# Tuning a minibinder against exodeoxyribonuclease III

Target, exodeoxyribonuclease III (possibly one domain): METEIKLLSLNINCLNSPIKRKQILSRLVKQKLEIVCLQEVHIKKQFQKYLKYPKLGRLFVALADQKQKEIVVYVKKEIKVTEKYVDPQGRILILELELGYKPMLLVIIYAPNDNQNQFYKDLHEKIVEMEQDNVCIVGDLNVVVDIKKGLF

Starting binder, 69 residues: RLTFGFDVEDEEFRDARIGFALMIPLRDLRRLSPETLERALRRAAEYERSRSRGEAVELAAELYRRALQ

Co-folded model of the target and the binder:
């Protein structure tokens, strides 16, 4: 009855080498994840076919016209997925997942270094527009962690 | 059940940066300004990076409340 769904979001920081890319993806398989979200993968739209990796599941991407700004998501084939929105700048990808009896809106982001106010305005508008009750936002905010003693 | 986590001991991931997860009901999200949403996401990211080892965390309303504090 109760099925565990494991999700990871990871900025892999510039994996342009096919050999390094395969090594990373094979290691992710060992983590036994149902949903894998990667940011900053650095692959051009015409070469996105090289990201296919069936052991991680179905592939979903958001690629910018400019290189080095993309989101890559793998979802295990047993999970029904509908692609709801793909940002042409490669910073937002929105998927609808069927997790048992409840749909969930999975929102994957890769926040920019600049124009952040506009990015979050656009993000908020897009999510509300989807009208899904359960929202999960994952991704990378490209920020320095403020380390304070007592976090835990 | 939906969980978020990662085992960070693997050396292949040394240059990687773990992300965050925030589960939020739409009714609450509609009431947030974009600026408040940004703050909630930053808190979730700070929490994920401050945890020792990438223990899986059940995505629940508690994580959402923690991120907003």
């Amino acid at each position: 009855m109760e099925t565990e769904i494991k999700l990871l979001s990871l900025n892999i920081n510039c994996l342009n080498s096919p050999i390094k890319r395969k090594q990373i993806l094979s290691r992710l398989v060992k983590q036994k994840l149902e949903i894998v979200c990667l940011q900053e993968v650095h692959i051009k739209k015409q070469f996105q076919k090289y990201l296919k990796y069936p052991k991680l599941g179905r592939l979903f991407v958001a690629l910018a016209d400019q290189k080095q700004k993309e989101i890559v998501v793998y979802v295990k084939k047993e999970i029904k997925v509908t692609e709801k929105y793909v940002d042409p700048q490669g910073r937002i990808l929105i998927l609808e997942l069927e997790l048992g009896y409840k749909p969930m809106l999975l929102v994957i982001i890769y926040a920019p270094n600049d124009n952040q106010n506009q990015f979050y305005k656009d993000l908020h508008e897009k999510i509300v527009e989807m009208e899904q009750d359960n929202v999960c936002i994952v991704g990378d905010l490209n920020v320095v962690v403020d380390i304070k003693k007592g976090l835990f | 059940r939906l969980t978020f986590g990662f085992d960070v001991e693997d050396e292949e991931f040394r240059d990687a940066r773990i992300g965050f997860a925030l589960m939020i009901p739409l009714r609450d999200l509609r009431r947030l300004s974009p600026e408040t949403l940004e703050r909630a996401l930053r808190r979730a990211a700070e929490y994920e990076r401050s945890r020792s080892r990438g223990e899986a965390v059940e995505l629940a309303a508690e994580l959402y409340r923690r991120a907003l504090q």

The site centers on two largely hydrophobic target strands, Glu4–Asn11 and Asn134–Val138, flanked by helices bearing Arg27 and His124. The binder pairs a strand with each target strand and reaches the flanks with a long loop and two helices.

Every structure and outcome here is computed, and no binding has been measured. Mutated residues always belong to the binder, and the partners they touch belong to the target.

## Round 1

Q: What does F20D/I24M/L26N/S50L do? Phe20 nestles among Ile109, Ile137 and Leu141, Ile24 meets Val135, and Leu26 lies along Glu131–Asp133. Ser50 has no lasting partner.

A: It brings a large predicted loss. Asn26 adds hydrogen bonds, but Asp20 and Met24 keep only their backbone bonds. Placing a charge among hydrophobic side chains is probably costly.

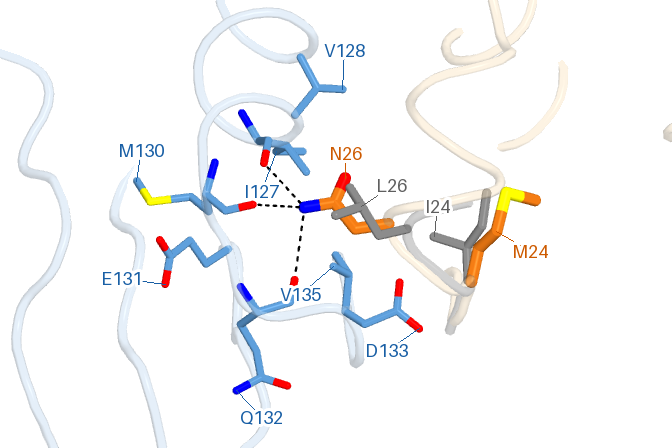
L26N and I24M (old side chains gray, new orange), with target Ile127, Asp133 and Val135 in blue. In every panel, a dashed line is a polar contact in that particular model; the description keeps to bonds found in a majority of the models.

## Round 2

Q: How does F4V/L22Y/A45L fare? Strand residue Phe4 covers Leu7–Ser9, Leu22 pairs with Ile137's backbone, and helical Ala45 grazes Leu141.

A: The set is computed to be unfavorable. Tyr22 and Leu45 gain packing against Ile137 and Leu141 respectively, but Val4 hardly reaches Leu8. Valine may be too short here.

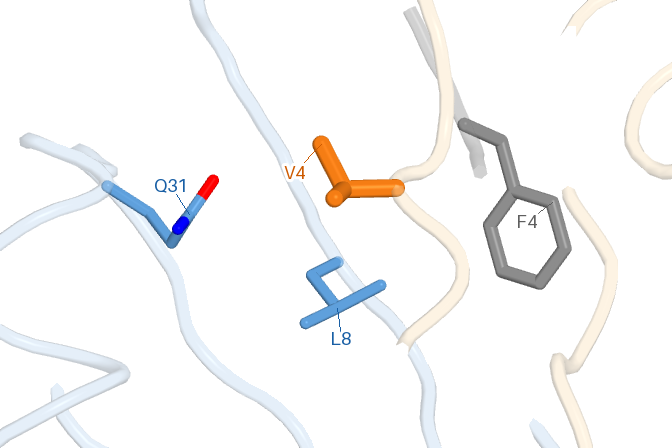
F4V near target Leu8 and Gln31, with the old binder overlaid on the new pose.

## Round 3

Q: Asp10 forms a salt bridge with Arg27, Gly19 bonds to Ser9's backbone, and Ile24 rests on Val135. What follows from D10S/G19D/I24V?

A: The predicted loss is large, and the binder cannot be placed reliably. Position 19 may lack room for a side chain, though any of the mutations could contribute.

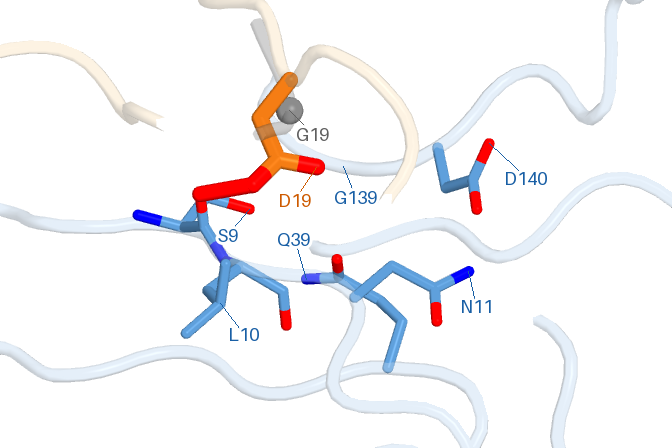
G19D with target Ser9, Asn11 and Asp140.

## Round 4

Q: What about F4N/D10W/F20L/M23F? The phenylalanines cover the target strands, Asp10 pairs with Arg27, and Met23 touches Cys136.

A: This is computed to be strongly unfavorable, leaving no trustworthy pose. Removing both aromatic rings plausibly strips away much of the packing.

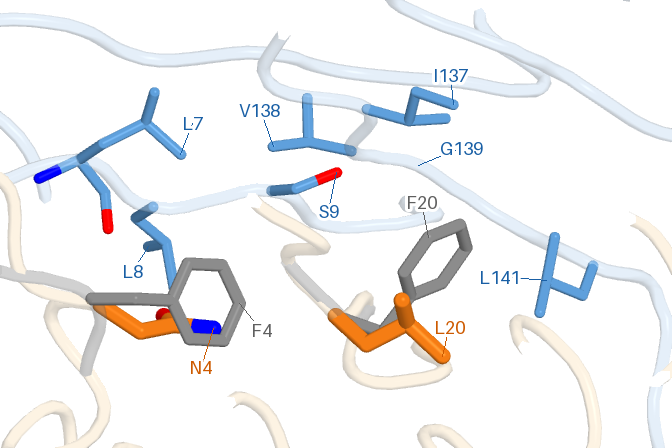
F20L and F4N with target Leu7, Leu8, Ile137 and Leu141.

## Round 5

Q: Leu2 touches Ile5 and Met104, Glu12 meets Arg27, Gly19 bonds to Ser9, and Arg49 bridges to Asp140. How does L2A/E12S/G19S/R49I compare?

A: A large predicted loss results, with the placement uncertain. Crowding at position 19 is again a suspect, as is removing the salt bridge.

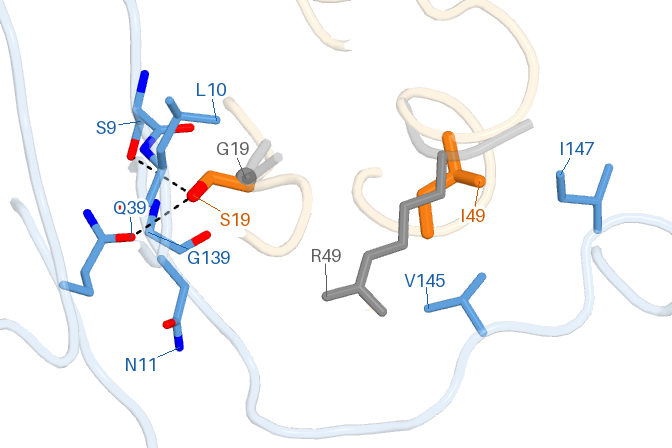
G19S and R49I with target Ser9, Gly139 and Val145.

## Round 6

Q: What does F6I/I18R/L22F/E48F change? Loop residues Phe6 and Ile18 touch Leu8, Phe6 also meets Gln31, and Leu22 pairs with Ile137. Glu48 has no regular partner.

A: The prediction is essentially unchanged, so the starting design remains the current lead. Ile6 finds Leu33, Arg18 skims Leu8–Leu10, Phe22 keeps the backbone bond, and Phe48 stays unengaged. These positions seem tolerant.

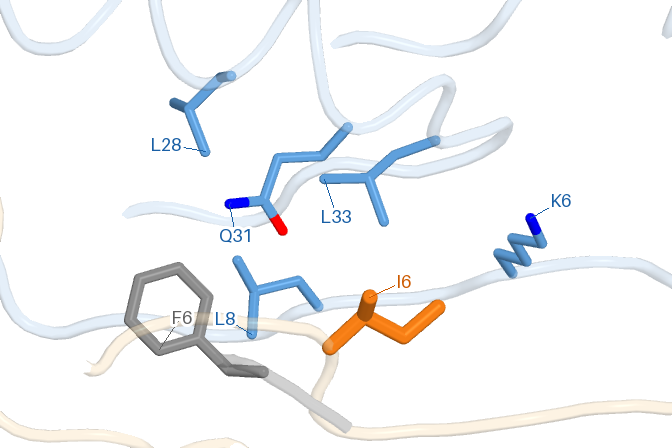
F6I with target Leu8, Gln31 and Leu33.

## Round 7

Q: Phe4 and Phe6 both lie against Leu8, while Asp7 brushes Gln31 and Glu46 brushes Val145. What comes of F4V/F6I/D7A/E46A?

A: It gives a predicted loss. Val4 holds only Leu7, the binder shifts, and its Phe13 leaves Leu10, Arg27 and Leu28. Shrinking two nearby aromatics may unsettle the loop.

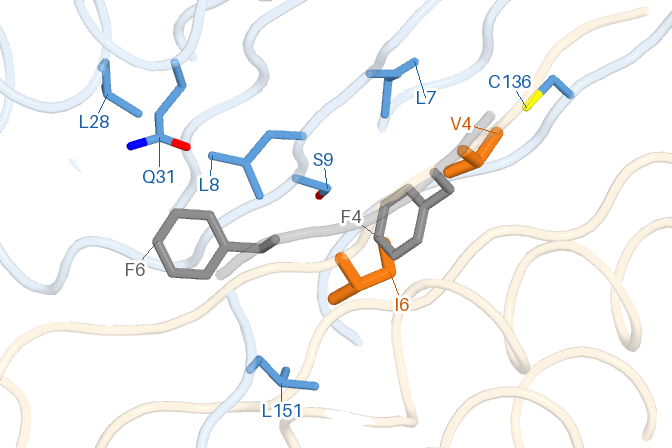
F4V and F6I with target Leu7, Leu8 and Ser9.

## Round 8

Q: Gly19, Phe20 and Leu22 make backbone bonds to Ser9, Gly139 and Ile137 respectively. How does G19S/F20D/L22G do?

A: It is computed to be highly unfavorable, and no dependable pose emerges. Besides repeating suspect changes at 19 and 20, it introduces a flexible glycine that could weaken the binder's strand.

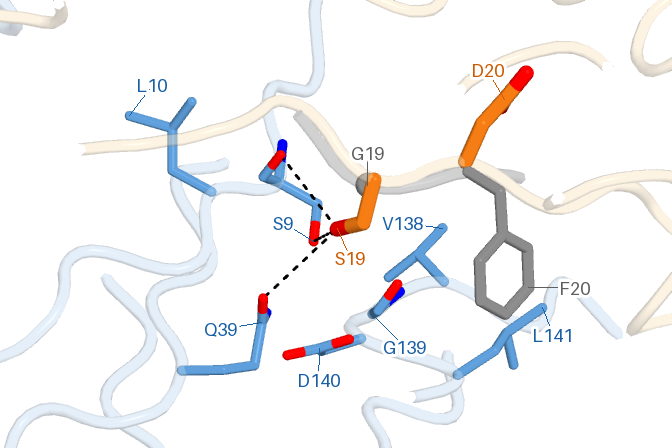
F20D and G19S with target Ser9, Gly139 and Leu141.

## Round 9

Q: What happens with the loop mutations F6V/D7I/V8P/E11P? Phe6 contacts Leu8 and Gln31, Asp7 grazes Gln31, and Val8 and Glu11 lack steady partners.

A: A predicted gain makes this the current lead. Val6's backbone bonds to Gln31, Ile7 reaches Leu10, and Pro8 settles against Arg27 and Leu28, while Pro11 stays free. Added hydrophobic contact and a proline-stiffened loop may both help, but no mutation is isolated.

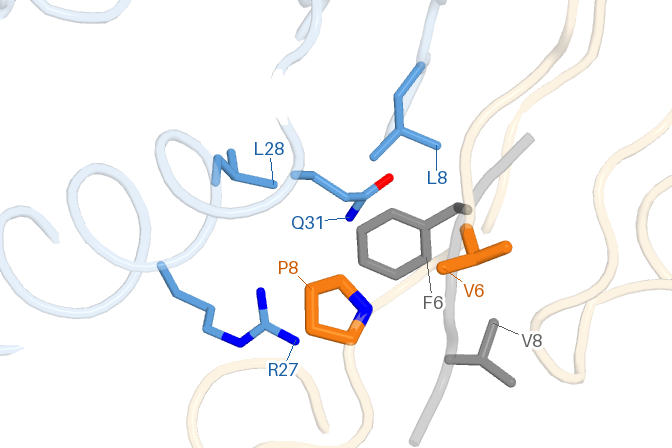
F6V and V8P with target Arg27, Leu28 and Gln31.

## Round 10

Q: Leu2 meets Ile5 and Met104, Phe4 spans Leu7–Ser9, and Gly5 and Leu22 pair with the target backbone. Where does L2I/F4V/G5L/L22F land?

A: Against the current lead, it is computed to be unfavorable. Ile2 adds Leu7 and Cys136, and Leu5 reaches Lys6 and Leu33, yet Val4 scarcely meets Leu7. The new packing apparently cannot replace the ring.

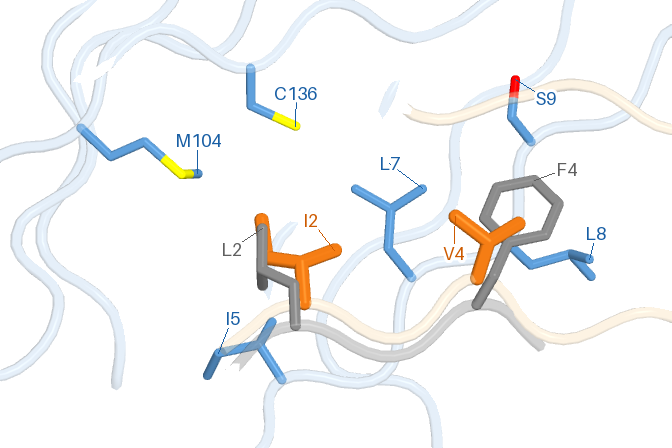
L2I and F4V with target Ile5, Leu7 and Met104.

## Round 11

Q: Loop residues Val6, Arg17 and Leu32 bond through their backbones to Gln31, Asn11 and His124 respectively. What does V6K/R17I/L32N do?

A: The result is a predicted loss. Those bonds all survive, so they do not explain it. Binder Phe4 slips off Leu8 and Ser9, suggesting an indirect effect.

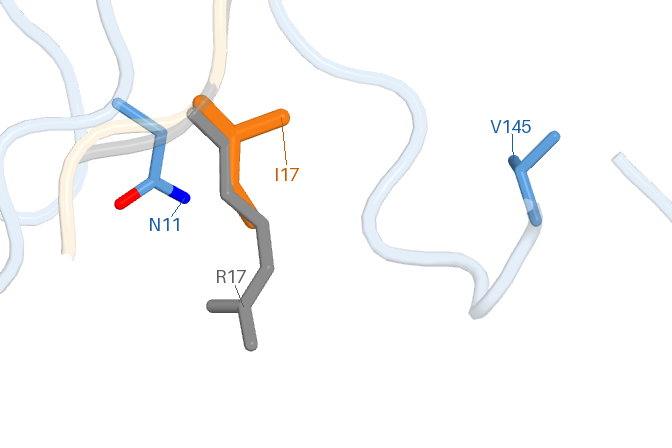
R17I with target Asn11 and Val145.

## Round 12

Q: How about V6I/L22F/M23L? Val6 bonds to Gln31, Leu22 to Ile137, and Met23 touches Met104 and Cys136.

A: The computed effect is about neutral, and the current lead stays. The backbone bonds persist, Phe22 leans on Ile137, and Leu23 retains Cys136. These hydrophobic swaps probably preserve what matters.

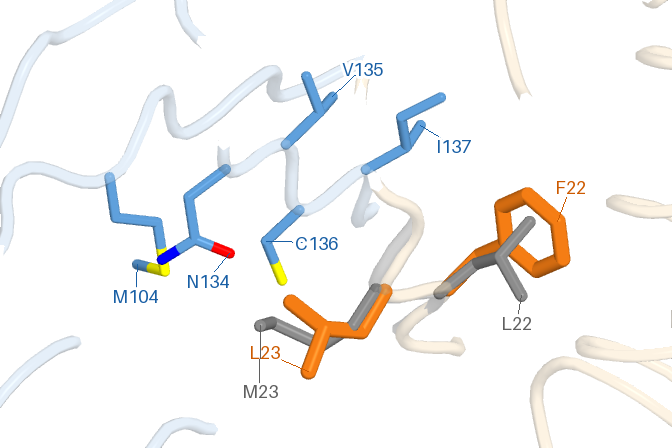
L22F and M23L with target Met104, Cys136 and Ile137.

## Round 13

Q: Ile7 sits against Leu10, Ile24 against Val135, and helical Glu38 against Tyr120. What follows from I7M/I24N/E38M?

A: A large predicted loss follows. Both methionines keep those partners, but Asn24 retains only its backbone bond. A polar amide likely suits target Val135 poorly.

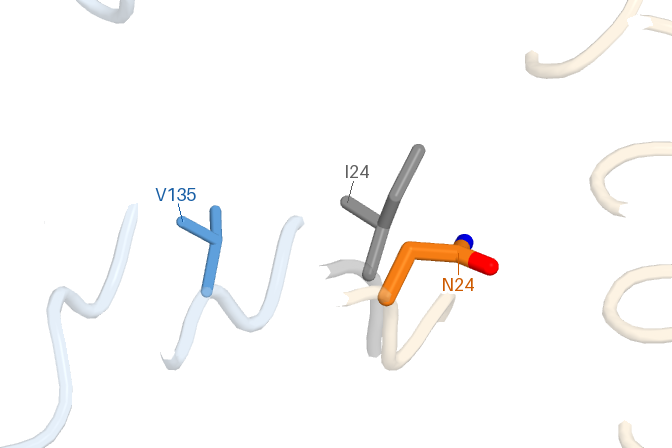
I24N with target Val135.

## Round 14

Q: What is the effect of I18Q/L22F/L41D? Ile18 skims Leu8–Leu10, Leu22 pairs with Ile137, and helical Leu41 contacts Tyr120, Ile137 and Leu141.

A: The combination is computed to be strongly unfavorable. Asp41 keeps only Tyr120. Since changes at 18 and 22 are tolerated in round 6, a charge facing this hydrophobic patch is the likeliest cause.

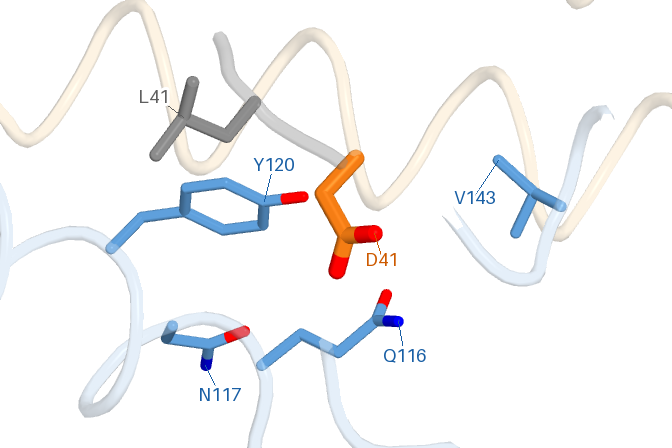
L41D near target Tyr120 and Val143, with the old binder overlaid on the new pose.

## Round 15

Q: Arg1 pairs with Ile5, Phe20 fills the patch around Ile109 and Ile137, and Leu29 meets His124 and Ile127. How does R1V/F20A/L29Y fare?

A: The predicted loss is large. Val1 and Tyr29 find extra partners, but Ala20's packing shrinks to Leu141. Alanine is uncharged, so position 20 seems to need bulk too.

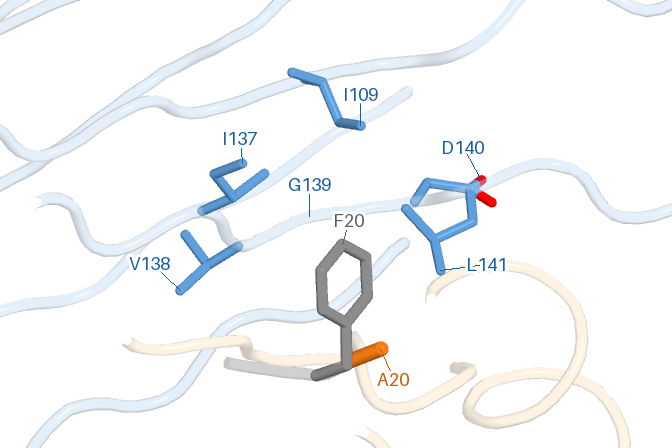
F20A with target Ile109, Ile137 and Leu141.

## Round 16

Q: Arg1 and Leu22 bond to the backbones of Ile5 and Ile137, and Ala45 touches Leu141. What does R1M/L22Y/A45L bring?

A: It is computed to be favorable and becomes the current lead. Met1 adds contact with Glu2 and a backbone bond to Thr3, perhaps securing the strand's end. Tyr22 and Leu45 keep the existing partners and may share the credit. Their presence here points to F4V as round 2's likely problem.

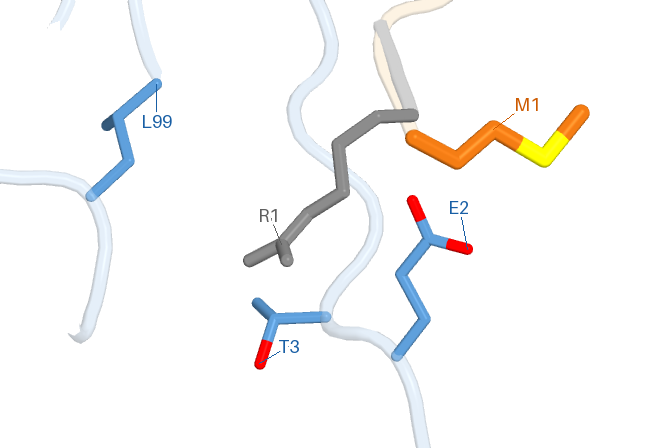
R1M with target Glu2 and Thr3.

## Round 17

Q: What results from A21L/L26Q/L32T/E38I? Ala21 brushes Cys136–Val138, Leu26 meets Val128 and Glu131–Asp133, Leu32 bonds to His124, and Glu38 touches Tyr120.

A: There is a large predicted loss, without a reliable pose to explain it. Crowding at 21 or polarity at 26 could be responsible.

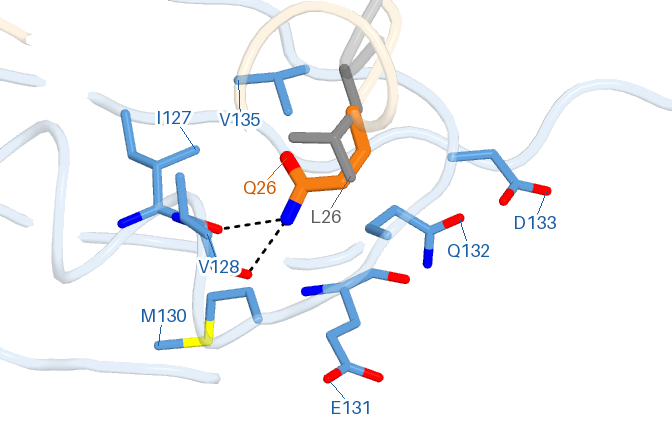
L26Q with target Val128, Glu131 and Asp133.

## What the target wants

The best design carries F6V/D7I/V8P/E11P and R1M/L22Y/A45L, a large predicted gain over the start.

Final binder: MLTFGVIPEDPEFRDARIGFAYMIPLRDLRRLSPETLERALRRALEYERSRSRGEAVELAAELYRRALQ

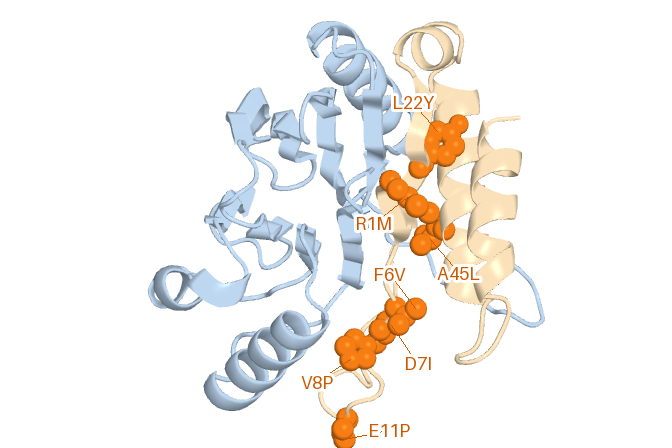
The final complex, with the target pale blue, the binder pale orange and the mutated side chains as orange spheres.

The predictions favor binder strands that pair with the target's backbone and cover it with hydrophobic side chains: aromatic Phe4 over Leu7–Ser9, bulky Phe20 among Ile109, Ile137 and Leu141, and Ile24 on Val135. Binder Leu26 and Leu41 extend that packing from the helices, while binder Asp10, Arg17 and Arg49 supply salt bridges.

They also favor a proline-containing loop, with binder Ile7, Pro8 and Phe13 against target Leu10 and the Arg27 helix. Binder positions 6 and 22 accept several hydrophobic side chains.

Because the mutations come in groups, each preference is an inference. Within that limit, the predictions argue against shrinking binder Phe4 or Phe20, giving Gly19 a side chain, or putting polar or charged residues at binder positions 20, 24, 26 and 41.